Biochemist: The target is an HPt domain-containing protein from Eubacteriales, possibly just one domain of it. Its largely helical site mixes aromatic and aliphatic side chains with charges of both signs. How can a 63-residue minibinder cover the greasy parts while satisfying their polar neighbors?

Target sequence: MVDFHKLRELGFDSENAKERFLGSEEFYFSCMKIYIRANDIAKLTELCRACDWENALECVHTMKGSTGNLALYGLYSHYSAMTDLFRSGEPLKAASLLPEAQEMEEKMRSAAGFYSAPEDV

Starting binder: KDKEAKDALKNLGKLFRDVLKQNPKYSDIVEKVSNKFLKDYGYDDDDDKKEFMDAVKSYKKDN

Here is the predicted structure of the unmutated complex.
Amino acid sequence: MVDFHKLRELGFDSENAKERFLGSEEFYFSCMKIYIRANDIAKLTELCRACDWENALECVHTMKGSTGNLALYGLYSHYSAMTDLFRSGEPLKAASLLPEAQEMEEKMRSAAGFYSAPEDV
Amino acid sequence: KDKEAKDALKNLGKLFRDVLKQNPKYSDIVEKVSNKFLKDYGYDDDDDKKEFMDAVKSYKKDN
């Protein structure tokens, strides 16, 4: 079951998503599921560990676009900030934002209900 | 900026292509939503629409 309150706490803009996705909640979450399955946060994590700043920038810029399309503006703002830091030649500062990004991604996945619920009903 | 919008649309096209591959029933809504996004990003001419939708639909011909 989707926890819309938790999604909104992460910056999900439900009115914008409804407008963009023409009111189809099922279609919207099918799209979000594809984003989650791509698992870009794991790719970004590995690229940052390898200090592969050029590919890390490309990866996080892709994630910025994806989260913006999905009206996930908390994540979008976070990846926009990382993108700007990579582009300004501050890759270590950009990478320092990764742990918060990982937490936000995990909370988003939990709120979307694509994984085991943490609590029995 | 224009480059940010182009990159976001490219990502959207890949996303919609994957959605249609998994759930072909979304074909109509994908087209309508795509037109909405193209307009919102300022890519509302017929060539841009055709190019985008051709890319999204190409997976169906490669089945």

Structural biologist: The starting design approaches with its first two helices and the loop between them. Every structure and every effect on binding here is computed, not measured. Mutations are always in the binder, and each candidate is compared with the parent sequence, the best design up to that point.

Biochemist: What does D18E+V19K+Y26H+I29K do?

Structural biologist: It is computed to be unfavorable. In the binder's loop, Y26 lies against target E26, F27 and S30, hydrogen bonding to E26 and S30, whereas histidine only grazes F27. The lysines gain hydrogen bonds to target S30 and S24, but position 19 leaves target C31 and binder F16 loses target F21. The new polar bonds probably cannot repay the lost packing.

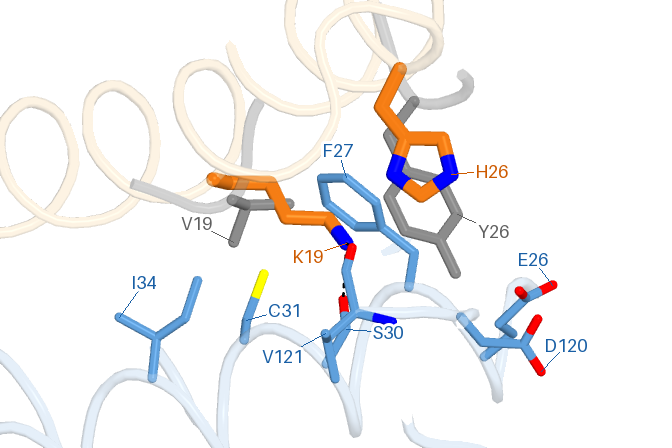
V19K and Y26H near target E26, F27, S30, C31 and I34, with old side chains gray, new ones orange and target residues blue. The close-ups each come from a single predicted structure, whose polar contacts are dashed; the text follows the consensus of the predictions, so the two can differ.

Biochemist: And N11V+Q22E+Y26L?

Structural biologist: This combination is computed to be favorable and becomes the parent sequence. On helix 1, V11 trades a hydrogen bond to the target's T62 backbone for packing against T62 and S66, while E22 turns a hydrogen bond with target R37 into a salt bridge. L26 gives up the tyrosine's hydrogen bonds but still covers target E26 and F27. Any of these could contribute.

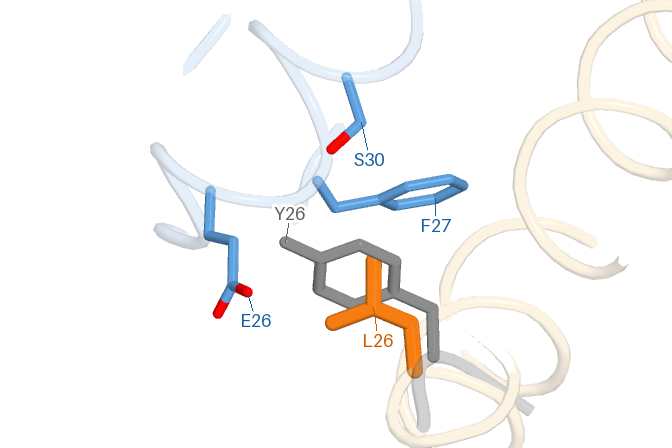
Y26L beside target E26, F27 and S30.

Biochemist: How does V30L+F37L fare?

Structural biologist: The pair is computed to be strongly unfavorable. Both sit on helix 2, and position 30 touches target F27 either way. F37, however, spans target R20, F21 and N69, while leucine reaches only R20. Losing that broad aromatic face is the likelier cause.

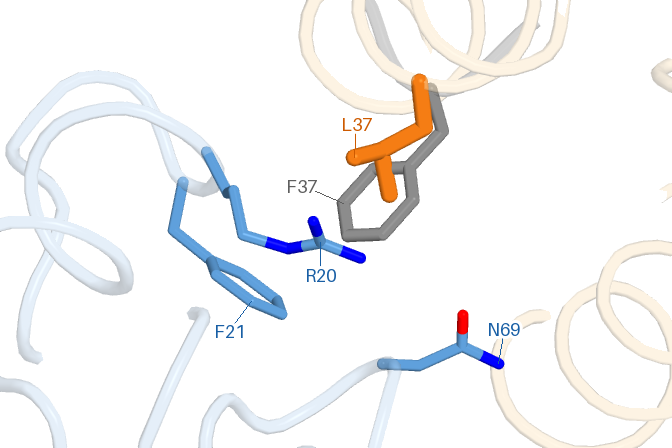
F37L with target R20, F21 and N69.

Biochemist: What about L15M+V19A+V33S?

Structural biologist: Together they are computed to be unfavorable. M15 exchanges target I34 for L70, and A19 retreats from target F27. S33 hydrogen bonds to the target's R20 backbone but abandons F21 and L22. Shrinking both valines plausibly leaves the hydrophobic patch underfilled.

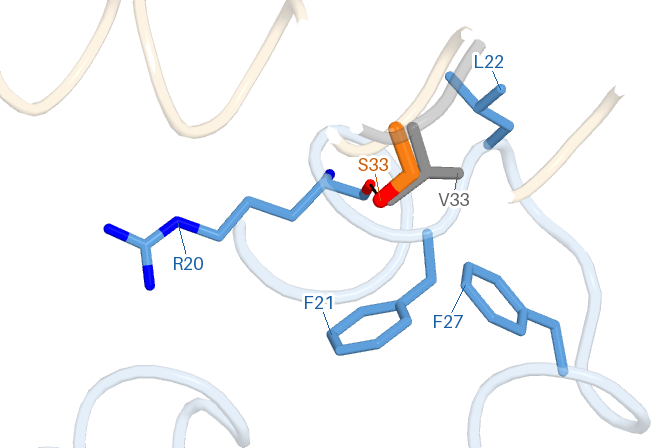
V33S among target R20, F21, L22 and F27.

Biochemist: And V11A+V33I?

Structural biologist: That candidate is computed to be unfavorable. A11 merely brushes target T62 and S66, where valine packs. I33 keeps the valine's partners, but nearby binder I29 loses target L22, S24 and F27, so the extra bulk may displace a neighbor.

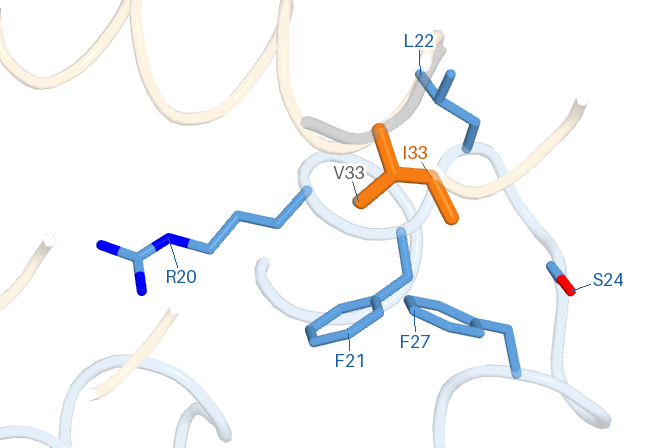
V33I near target F21, L22, S24 and F27.

Biochemist: What happens with D7H+L12Y+F16N+I29M?

Structural biologist: The set is computed to be unfavorable. H7 adds a hydrogen bond to target H61, but Y12 moves from target N69 to F27, and M29 misses target L22. On helix 1, F16 nestles against target F21, F27 and C31, a nonpolar surface that small, polar asparagine scarcely reaches.

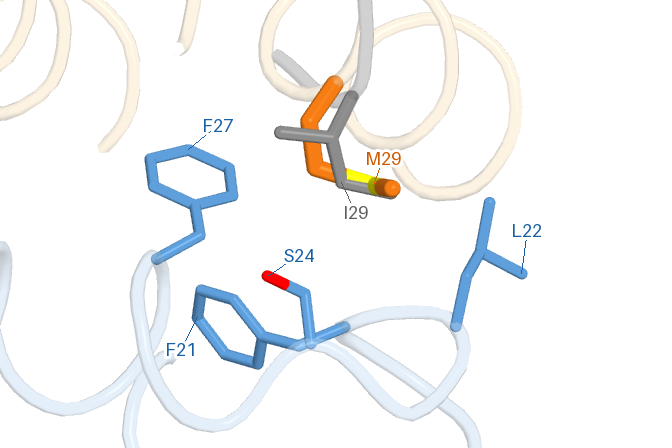
I29M facing target F21, L22, S24 and F27.

Biochemist: Next, E4Y+F16Y+I29L+F37A?

Structural biologist: The effect is computed to be highly unfavorable. Y4 forfeits the glutamate's salt bridges to target K64 and R87 and its hydrogen bond to H61, while A37 makes no lasting contact. Y16 bonds to target N69 but leaves F21. L29 preserves the isoleucine's contacts, making it the least obvious suspect.

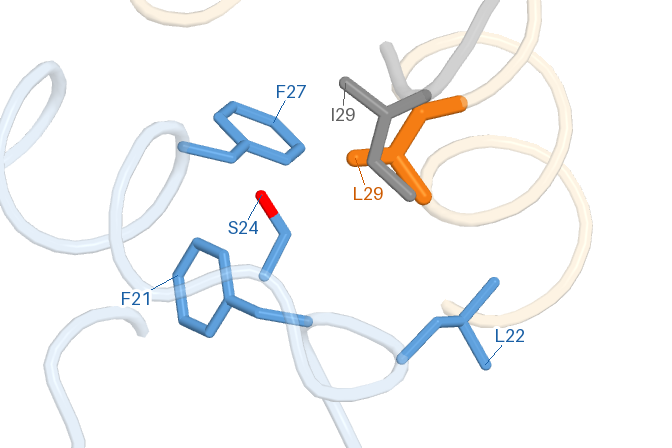
I29L alongside target F21, L22, S24 and F27.

Biochemist: How about D7P+F37N?

Structural biologist: These are computed to be very unfavorable. N37 only skims target R20, leaving F21 and N69, and binder K36 loses its salt bridge to target E19. P7 still touches target H61, though proline may also strain helix 1.

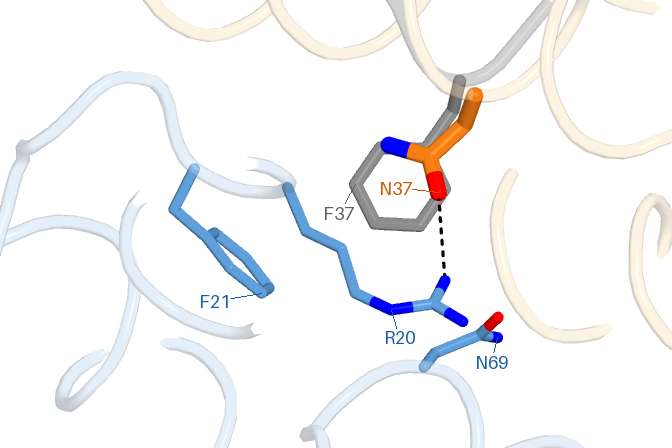
F37N near target R20, F21 and N69.

Biochemist: What of L12N+D18L+K25R?

Structural biologist: This candidate is computed to be markedly unfavorable. L18 and R25 retain their respective target partners, I34 and E26. N12 gains a hydrogen bond to target N69, but the backbone hydrogen bond between binder A8 and N69 disappears, and binder F16 and L26 lose target F21 and F27, respectively. Leucine at 12 may help seat the surrounding interface.

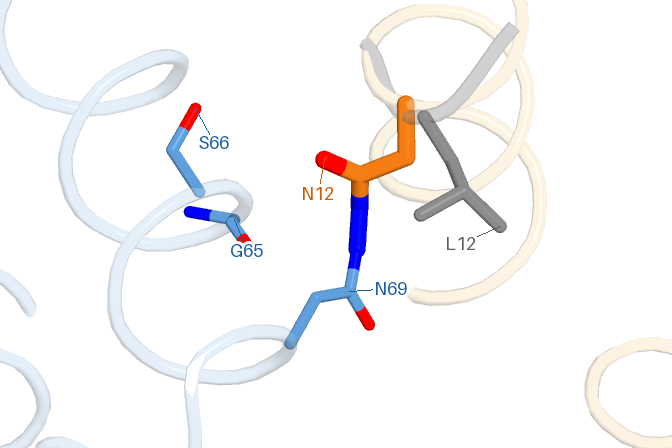
L12N beside target G65, S66 and N69.

Biochemist: And L12Q+I29F?

Structural biologist: The change is computed to be strongly unfavorable. Q12 likewise hydrogen bonds to target N69, while the bulkier F29 keeps target S24 and F27 but loses L22. Binder L26 also slips off target E26. These modest shifts don't fully explain so large a drop.

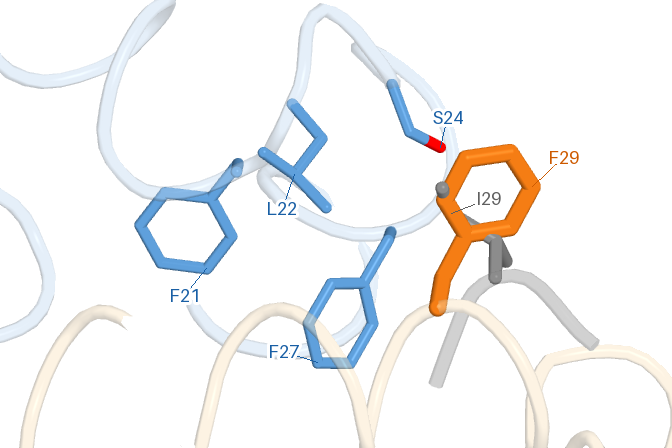
I29F with target F21, L22, S24 and F27.

Biochemist: What does K1S+S27L give?

Structural biologist: It is computed to be favorable, so both mutations enter the parent sequence. Neither the N-terminal residue nor position 27 in helix 2 holds a steady target contact, before or after. Leucine may stabilize that helix, but the contacts offer no explanation.

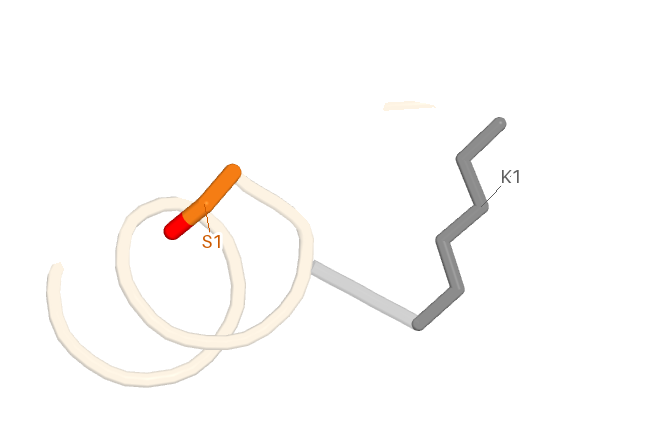
K1S, with the old binder laid onto the new pose and no target residue close enough to draw.

Biochemist: Then E4R+E22Y+K25R+V33S?

Structural biologist: The result is computed to be severely unfavorable, and the binder cannot be placed reliably, so its new contacts are unknown. In the parent sequence, E4 pairs with target K64 and R87, and E22 with target R37. Reversing one charge and removing the other could be costly, as could losing the nonpolar V33.

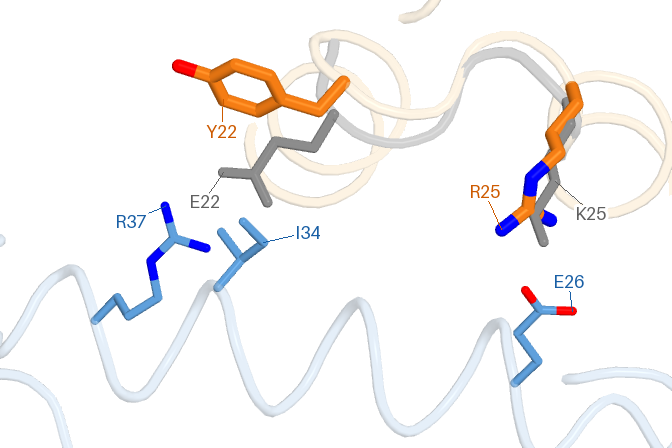
E22Y and K25R, laid onto the earlier design's pose, near target E26, I34 and R37.

Biochemist: How does A8S+Y41L compare?

Structural biologist: That pairing is computed to be unfavorable. Target N69 hydrogen bonds with both A8, through the backbone, and Y41 on helix 2. S8 now only grazes it, and L41, which has no hydroxyl, loses steady contact with the target.

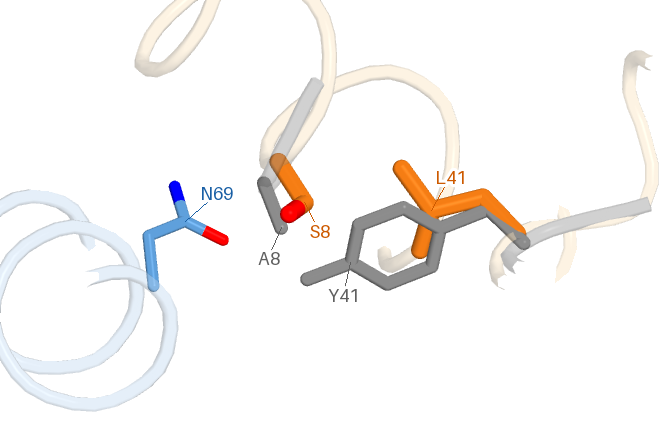
A8S and Y41L around target N69.

Biochemist: And E22I+Y41R?

Structural biologist: Their joint effect is computed to be heavily unfavorable. I22 swaps the salt bridge with target R37 for nonpolar contact with I34. R41 still hydrogen bonds to target N69 but brings a positive charge close to target R20, and binder A8 loses its bond to N69. The electrostatics probably suffer at both positions.

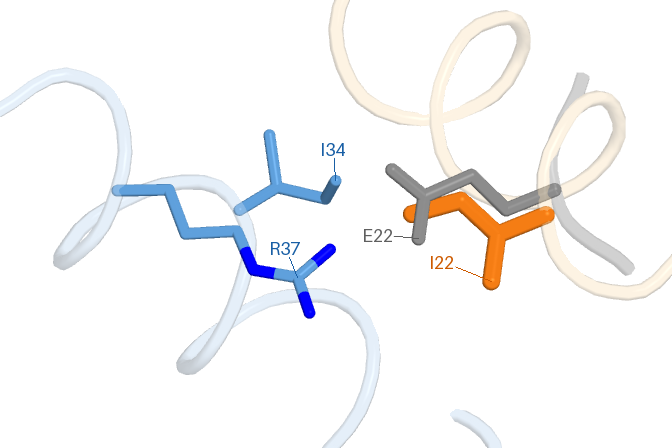
E22I next to target I34 and R37.

Biochemist: What about A8S+V30A+D48N+A55V?

Structural biologist: This set is computed to be favorable and is carried into the parent sequence. With Y41 present, S8 keeps the backbone hydrogen bond to target N69, which hints that Y41L was the trouble in the earlier pairing. A30 still touches target F27, while N48 and V55, on helix 3, have no stable target partners. Binder I29 even loses target L22, so the contacts leave the gain unexplained.

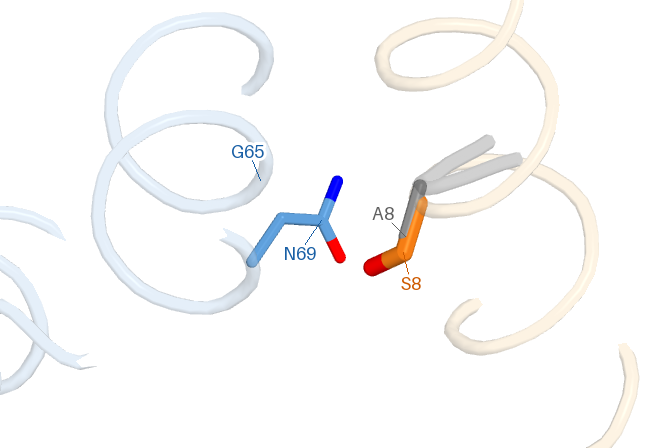
A8S near target G65 and N69.

Biochemist: What comes of L15F+F16L+A30V+K32H?

Structural biologist: They are computed to be sharply unfavorable. F15 extends to target Y35 and L70, H32 settles against target L22, and V30 keeps target F27. Yet L16 loses target F21 and hardly reaches F27 or C31. An aromatic ring at 15 seems a poor substitute for one at 16.

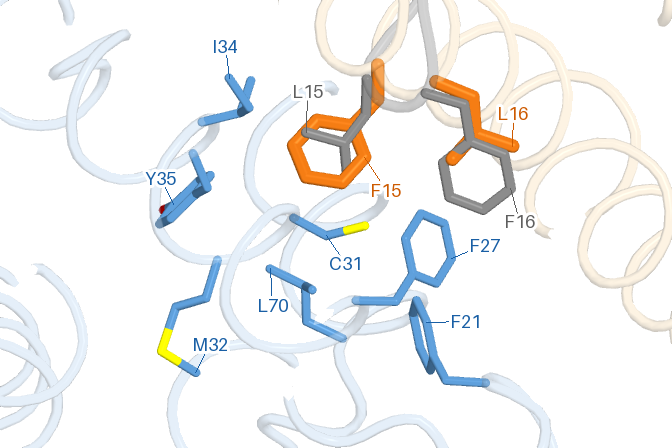
L15F and F16L among target F21, F27, C31, I34, Y35 and L70.

Biochemist: And F16M+N23D+V33A+F37H?

Structural biologist: This one is computed to be strongly unfavorable. M16, A33 and H37 all lose target F21, although H37 gains a hydrogen bond to the target's R20 backbone. In the loop, D23 puts a negative charge near target E26. Reduced burial and charge repulsion probably compound each other.

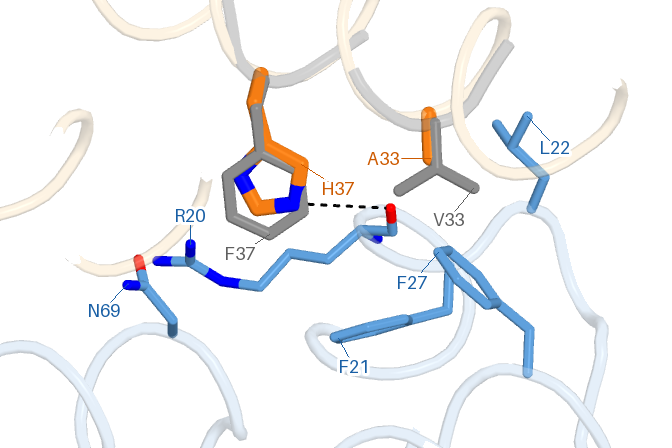
V33A and F37H with target R20, F21, L22, F27 and N69.

Biochemist: How does V11I+F16Y+K36W turn out?

Structural biologist: The trio is computed to be very unfavorable. I11 shifts from target S66 toward H61 and G65. Y16 again gains a hydrogen bond to target N69 while leaving F21, and binder S8 loses its own bond to N69. W36 retains the lysine's packing but cannot form its salt bridge with target E19. Each could share the blame.

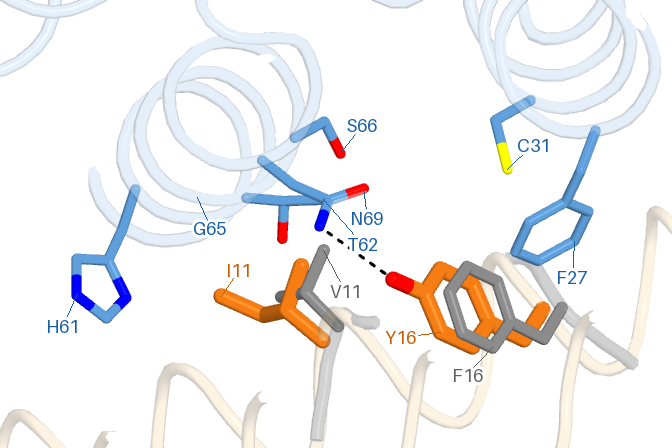
F16Y and V11I near target F27, C31, T62, G65, S66 and N69.

Biochemist: Which design comes out best overall?

Structural biologist: The one combining N11V+Q22E+Y26L, K1S+S27L and A8S+V30A+D48N+A55V. Its interface is modelled with confidence, and it is predicted to bind far better than the starting design.

Final binder: SDKEAKDSLKVLGKLFRDVLKENPKLLDIAEKVSNKFLKDYGYDDDDNKKEFMDVVKSYKKDN

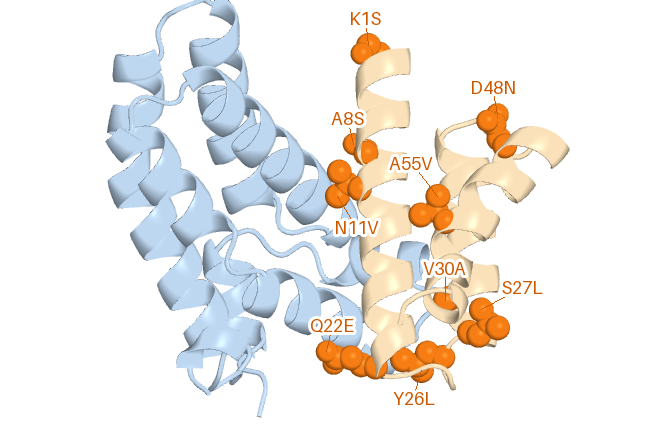
The whole final complex, with the target pale blue, the binder pale orange and side chains that differ from the start as orange spheres.

Biochemist: So what does this target want from a binder?

Structural biologist: The predictions favor a nonpolar center over target F21, F27, C31 and I34, with phenylalanines at binder positions 16 and 37 and aliphatic L15, V19, L26, I29 and V33 around them. Binder V11 suits target T62 and S66. At target N69, they favor packing from binder L12, a backbone hydrogen bond from position 8 and a side-chain bond from Y41.

Around the rim they favor complementary charges: binder E4 with target K64 and R87, binder E22 with target R37, binder K25 with target E26, and binder K36 with target E19.

Since every mutation comes with others, these preferences are inferences. Still, the predictions argue against replacing either phenylalanine, trading central packing for extra hydrogen bonds, giving up the rim's salt bridges, or placing like charges beside target R20 or E26.